The target is the addiction module toxin RelE from Gammaproteobacteria.

Target sequence: MRLLHFIETTVFTKQITNLLIDDSYSDFQSFLSENPEVGDLIPGTGGVRKVRWVLPNTGKGKRGGIRVLYYYLDEFGIFYMLSVYAKSNTINISDKDKNRLKQVILAIKKAHNG

Starting binder sequence: MIRITVERRRSSNGNLRIVVRVRKGESPEASLSKPAGEVTIEESSLDELVSRAIRAIKRMAPELSEEELAEIARRLRESLRGGLARRRTFLRLE

The predicted pose of the binder on its target:
Amino acid sequence: MRLLHFIETTVFTKQITNLLIDDSYSDFQSFLSENPEVGDLIPGTGGVRKVRWVLPNTGKGKRGGIRVLYYYLDEFGIFYMLSVYAKSNTINISDKDKNRLKQVILAIKKAHNG
Amino acid sequence: MIRITVERRRSSNGNLRIVVRVRKGESPEASLSKPAGEVTIEESSLDELVSRAIRAIKRMAPELSEEELAEIARRLRESLRGGLARRRTFLRLE
Repeated sequence: MRLLHFIETTVFTKQITNLLIDDSYSDFQSFLSENPEVGDLIPGTGGVRKVRWVLPNTGKGKRGGIRVLYYYLDEFGIFYMLSVYAKSNTINISDKDKNRLKQVILAIKKAHNG
Repeated sequence: MIRITVERRRSSNGNLRIVVRVRKGESPEASLSKPAGEVTIEESSLDELVSRAIRAIKRMAPELSEEELAEIARRLRESLRGGLARRRTFLRLE
């Protein structure tokens, strides 16, 4: 038995629902589970990773690209899905956003060390 | 493959409210064509919430072993505790 575990923030849930159908998201989850540390570490965030995902087989008839921000808590095998956005207007994550992510990561770590 | 989605909902009275969905299929594409079981559960305690969620999941996916149900319960408890703004959890058994 293998159990995969993904926890979404409120922000992520809204964003992913607007961007992907469920089957495409399931394919991404499988990819991430086989490559947990594939995303590039984002400096200043305490461990958040960014990974690109291309959707050639969506029902939309054109390619879409997304960027997914996640944190992998390897001691517990949990993926925290933090944010996702379309590739079409890729902007570096602001310092305010990095600090917000860092606080989320610290809270996650504290919750699992209690 | 069994996919369990647990989505946290707001409750006006301070209770814990979740929607539990179960989808079955051999591939991600099969989840769109197969009926999903769905239940909304509201309880005042995490223990009762998880207990009811597990009974509902067993009803919707009777092929799950007691060992698998126990692991699901542990993971749900982990996902639902804490103060983070968490909306949705996926548990996938492969």

All structures and binding outcomes here were predicted by computation, and none was measured.

## Variant 1

E68L + R92F ranked far better than the starting design and became the reference. In the binder's fourth strand, Arg92 had hydrogen-bonded to target Ser26, Gln29 and Ser30, whereas Phe92 lay against the hydrophobic target residues Met1 and Leu3. Leu68, in the third helix, touched target Met1 as the glutamate had.

The strand also slid by one residue: backbone pairing with target Phe6, Leu4 and Arg2 passed from binder positions 90, 92 and 94 to 89, 91 and 93. Binder Arg3 gained a salt bridge to target Asp22. Nonpolar cover for Met1 and Leu3 may have favored this new register, though neither substitution was tested alone.

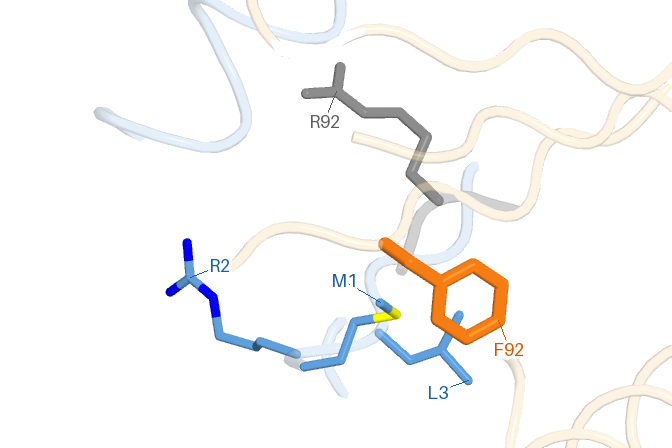
R92F beside target Met1, Arg2 and Leu3, with the old binder laid onto the new pose, the old side chain gray, the new one orange and target residues blue. In every panel, a dashed line is a polar contact in that particular model; the text goes by what most predictions agree on, which may be fewer bonds.

## Variant 2

R87T + T89F ranked about level with the reference and was not kept. In the fourth strand, Arg87 had held target Glu8 through backbone pairing and a salt bridge, while Thr89 had paired with target Phe6 and hydrogen-bonded to Gln29. In a shifted pose, Thr87 bonded to target His5 and the Phe6 backbone, and Phe89 rested against Leu3 and His5. The new contacts may have offset those lost.

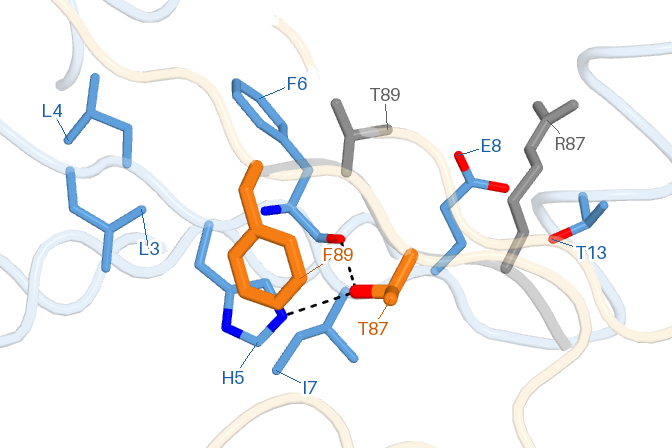
R87T + T89F with target Leu3, His5, Phe6 and Glu8.

## Variant 3

R3T ranked far worse than the reference. From the first strand, Arg3 had formed a salt bridge with target Asp22, touched Ser26 and hydrogen-bonded to Gln29. Threonine only grazed the latter two. This single substitution suggested that the position needed length and positive charge to engage the target helix.

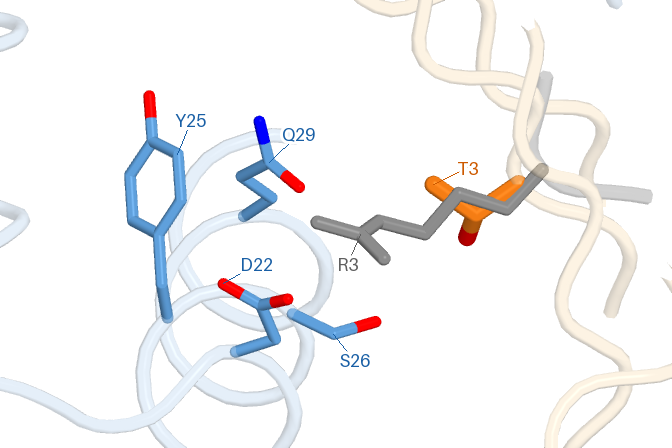
R3T with target Asp22, Tyr25, Ser26 and Gln29.

## Variant 4

With L68Y + F90A, the design ranked far worse. Tyr68 stayed against target Met1 and added a hydrogen bond to its backbone. Binder Phe90 had covered target Leu3 and His5, but Ala90 instead paired with the Phe6 backbone, and binder Arg88 took over target Glu8 from Arg87. The strand had thus slipped toward its starting register, plausibly for want of the ring, although the tyrosine may have contributed.

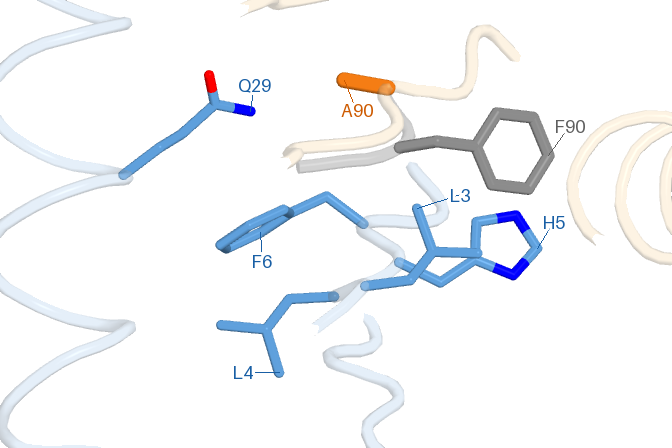
F90A with target Leu3, His5, Phe6 and Gln29.

## Variant 5

T89F + L91W ranked far worse. Binder Thr89 and Leu91 had paired with the target strand while their side chains met target Phe6 and Gln29. Both backbone links disappeared as the pose moved, leaving Phe89 on target Ile7 and Trp91 on Leu3 and His5. The two large rings together probably did not fit where the smaller side chains had sat.

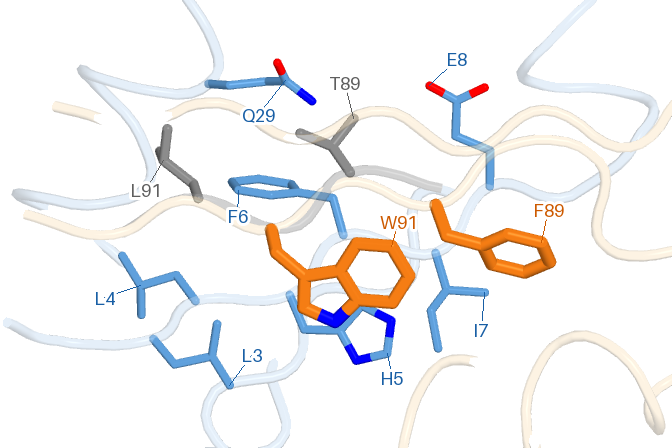
T89F + L91W with target Leu3 through Glu8 and Gln29.

## Variant 6

The pair R21E + L91D ranked far worse. Reversing the charge at position 21, in the second strand, removed a salt bridge to target Asp22, and binder Arg3 and Arg23 lost theirs too. Asp91 kept the backbone link to target Leu4, still touched Phe6 and bonded to Ser33, but lacked leucine's contact with Gln29. Either the weaker charge pairing or a carboxylate beside an aromatic ring could explain the result.

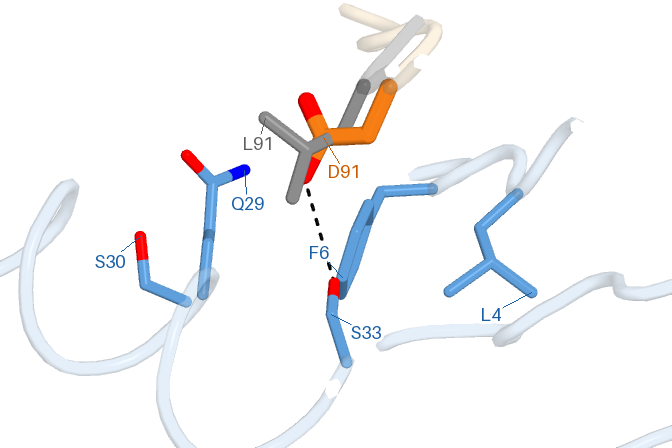
L91D with target Leu4, Phe6, Gln29 and Ser33.

## Variant 7

L32Y + T89W came out far worse than the reference. Leu32, in the first helix, had touched target Asp23, while tyrosine found no lasting partner. Trp89 left threonine's place by target Phe6 and Gln29 for His5 and Ile7, and binder Phe90 took over the pairing with Phe6. Bulk at 89 may have driven this return to the starting register, but its effect was not separated from that of Tyr32.

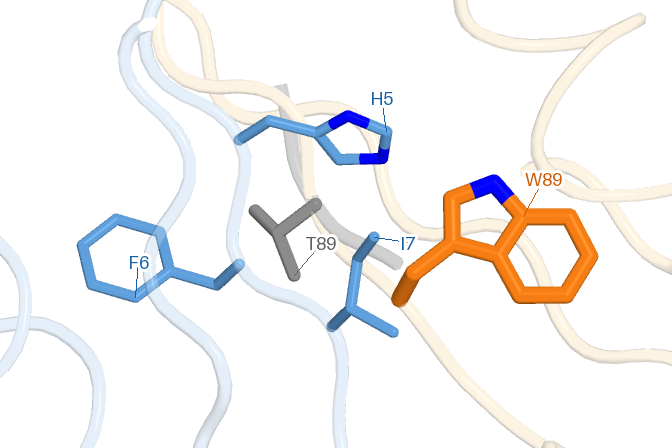
T89W with target His5, Phe6 and Ile7, the old binder laid onto the new pose.

## Variant 8

L84M + T89S left the ranking essentially unchanged, and the reference stood. Loop residue Leu84 had only brushed target Thr10, to which Met84 made a backbone hydrogen bond. Ser89 preserved the pairing with target Phe6 but gave up threonine's side-chain contacts with Phe6 and Gln29. A small, neutral residue seemed sufficient to maintain the register, though a gain in the loop could have hidden a loss in the strand.

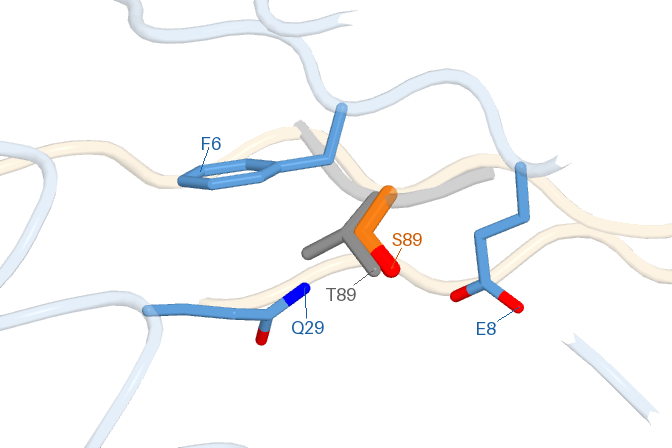
T89S with target Phe6, Glu8 and Gln29.

## Variant 9

R86F + R87Y ranked far worse. Loop residue Arg86 had made little contact, whereas Phe86 nestled among target Ile7, Thr9, Tyr80 and Ile108. Tyr87 retained the backbone link to target Glu8 but could not replace arginine's salt bridge. The pose shifted, and binder Thr89 lost its pairing with target Phe6. The added nonpolar contact apparently did not make up for these losses.

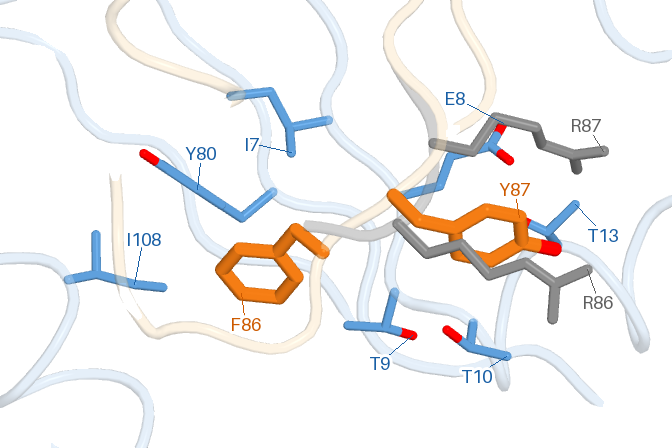
R86F + R87Y with target Ile7, Glu8, Thr13, Tyr80 and Ile108, the old binder laid onto the new pose.

## Variant 10

Combining R3L + R87V gave a far worse ranking. Binder Leu3 still touched target Ser26 but had no means of bonding to Asp22 or Gln29 as arginine had. Val87 merely skimmed target Ile7 and Glu8, without the former salt bridge or backbone pairing. The loss of charged partners for the target's acids was a likely cause, and given variant 3, removing Arg3 might have been enough.

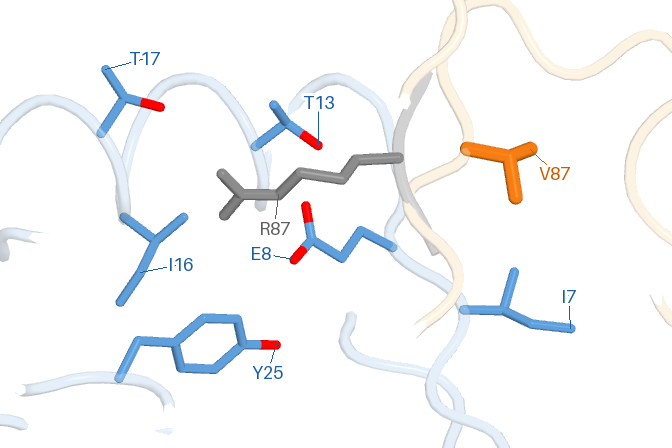
R87V with target Ile7, Glu8 and Thr13.

## Variant 11

On its own, F90Q ranked far worse. The ring's contact with target Leu3 and His5 was lost, and Gln90 paired with the target Phe6 backbone and hydrogen-bonded to Gln29. Binder Arg88 moved onto target Glu8, while binder Arg3 let go of Ser26 and Gln29. This repeated the slip seen with alanine, supporting the inference that Phe90 helped hold the strand in register.

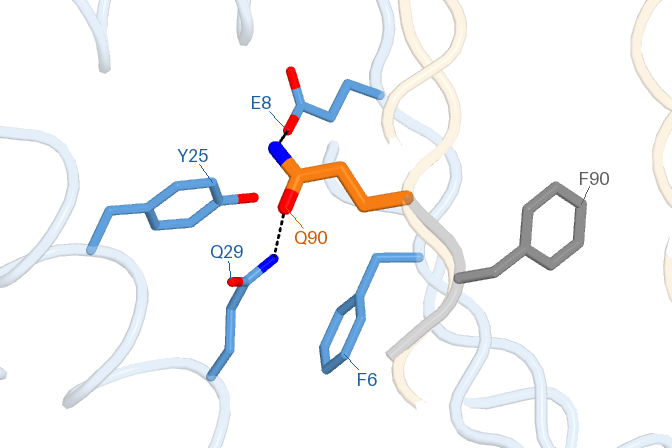
F90Q with target Phe6, Glu8, Tyr25 and Gln29, the old binder laid onto the new pose.

## Variant 12

T89F + L93E ranked worse. Here Phe89 kept its backbone pairing and lay against target Phe6, Tyr25 and Gln29, although threonine's hydrogen bond to Gln29 was gone. At the end of the strand, Glu93 lost leucine's backbone link to target Arg2 and sat near target Glu34. Repulsion between these acids was a plausible cause, especially since Phe89 had been tolerated in variant 2, albeit in another pose.

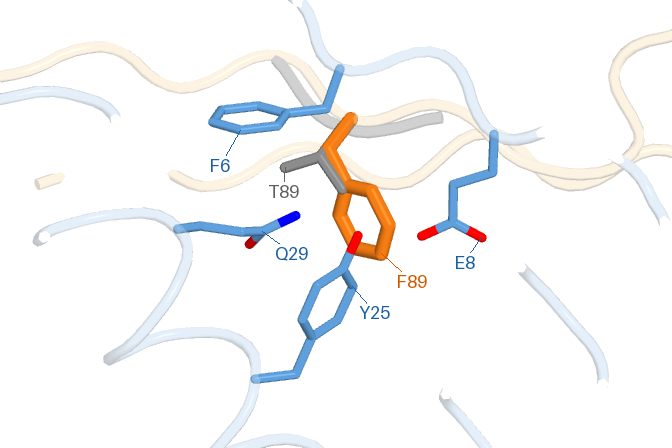
T89F with target Phe6, Glu8, Tyr25 and Gln29.

## Variant 13

R88Q ranked better and was carried forward in the new reference. Arg88, in the fourth strand, had made only glancing contact with target His5, Phe6 and Ile7. Gln88 formed a hydrogen bond to His5, suggesting that a shorter, neutral amide suited the histidine better. Binder Leu68 lost its contact with target Met1, which did not prevent the improvement.

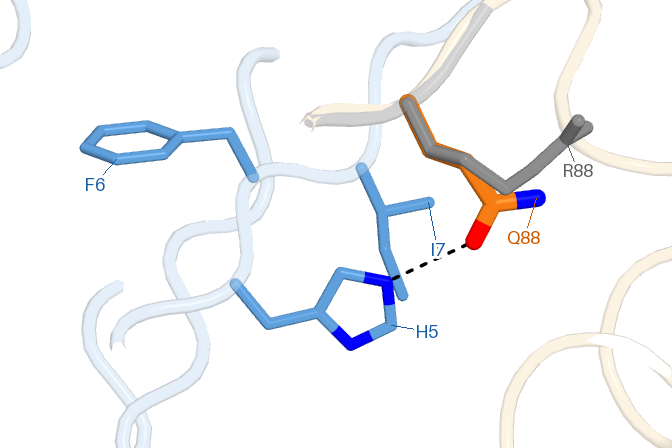
R88Q with target His5, Phe6 and Ile7.

## Variant 14

Q88F ranked worse than the new reference. Phenylalanine gave up the hydrogen bond to target His5 and sat only loosely by His5, Phe6 and Ile7, much as arginine had. Binder Leu68 regained target Met1 without rescuing the design. Position 88 appeared to benefit more from a well-placed polar group than from bulk.

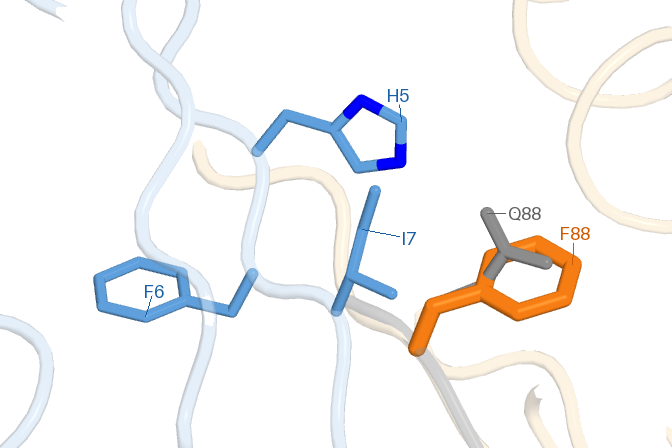
Q88F with target His5, Phe6 and Ile7.

## Variant 15

The ranking was worse with R23Y + R86L. From the second strand, Arg23 had formed salt bridges with target Asp22 and Asp23. Tyr23 made no stable contact, and binder Arg3 also lost its bridge to Asp22. In the loop, Leu86 kept arginine's contact with target Thr13 and added Thr10. The losses at the acidic patch probably outweighed that addition.

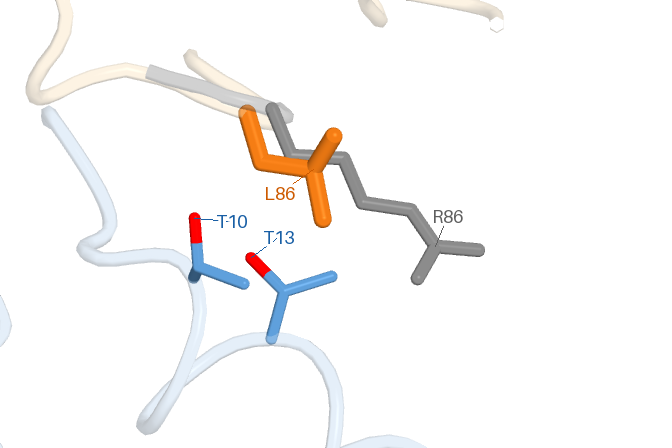
R86L with target Thr10 and Thr13.

## Variant 16

Q88S + T89D ranked far worse. Ser88 still hydrogen-bonded to target His5, and Asp89 kept the backbone pairing with target Phe6 and the bond to Gln29. However, the aspartate placed a negative charge close to target Glu8. Binder Arg75 also lost its hydrogen bond to His5, and binder Arg23 its bridge to target Asp23. Repulsion at 89 was the likeliest explanation, though the substitutions were not tested apart.

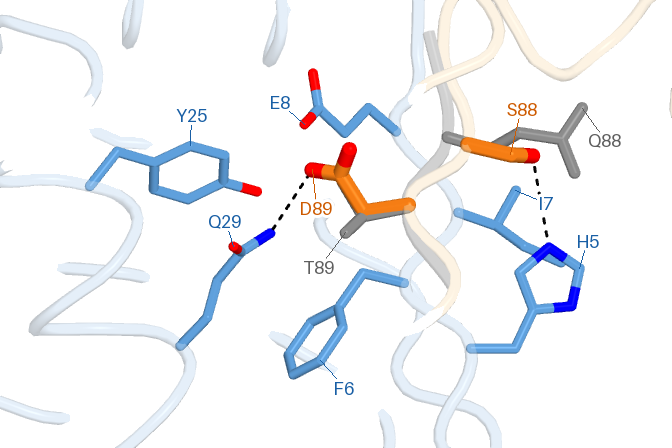
Q88S + T89D with target His5, Phe6, Glu8 and Gln29.

## Variant 17

L84K made no appreciable difference to the ranking and was not adopted. Leucine had scarcely reached target Glu8 and Thr10, and lysine only brushed Thr10. As with methionine earlier, the side chain at this loop position seemed to matter little.

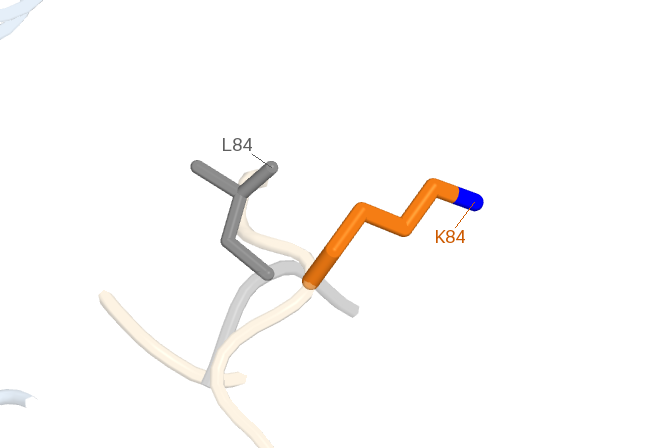
L84K, with no target residue near enough to be drawn.

## The resulting design

The best design overall was variant 13, which carried E68L + R88Q + R92F. It ranked far better than the start, and its interface was predicted with confidence.

Final binder sequence: MIRITVERRRSSNGNLRIVVRVRKGESPEASLSKPAGEVTIEESSLDELVSRAIRAIKRMAPELSEELLAEIARRLRESLRGGLARRQTFLFLE

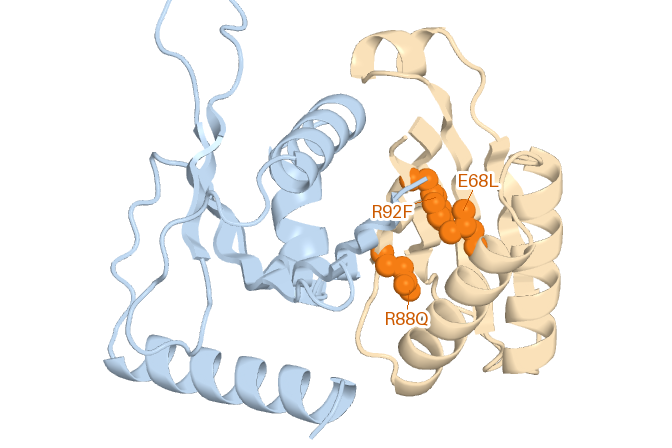
The whole final complex, with the target pale blue, the binder pale orange and the side chains changed by E68L + R88Q + R92F as orange spheres.

The predictions favored a binder strand that paired with the target's own, with binder positions 87, 89, 91 and 93 bonded to the backbones of target Glu8, Phe6, Leu4 and Arg2. On one face, the preferred side chains were aromatic rings at 90 and 92, covering target Met1, Leu3 and His5, and a neutral hydrogen-bonding glutamine at 88 for His5, which binder Arg75 also engaged. On the other face, they were a small, uncharged threonine or serine at 89 and leucine at 91, near target Phe6 and Gln29.

Around that strand, the predictions favored positive charge: binder Arg3, Arg21 and Arg23 at the patch formed by target Asp22 and Asp23, and Arg87 at target Glu8, although one shifted pose did as well without Arg87. The evidence was firmest for Arg3, Gln88 and Phe90, each tested by a single substitution, while position 84 was tolerant. The lower-ranked variants argued against removing the arginines facing Asp22, placing acids at 89, 91 or 93, and making changes that let the strand slip out of register, such as losing the ring at 90 or enlarging 89 and 91 together.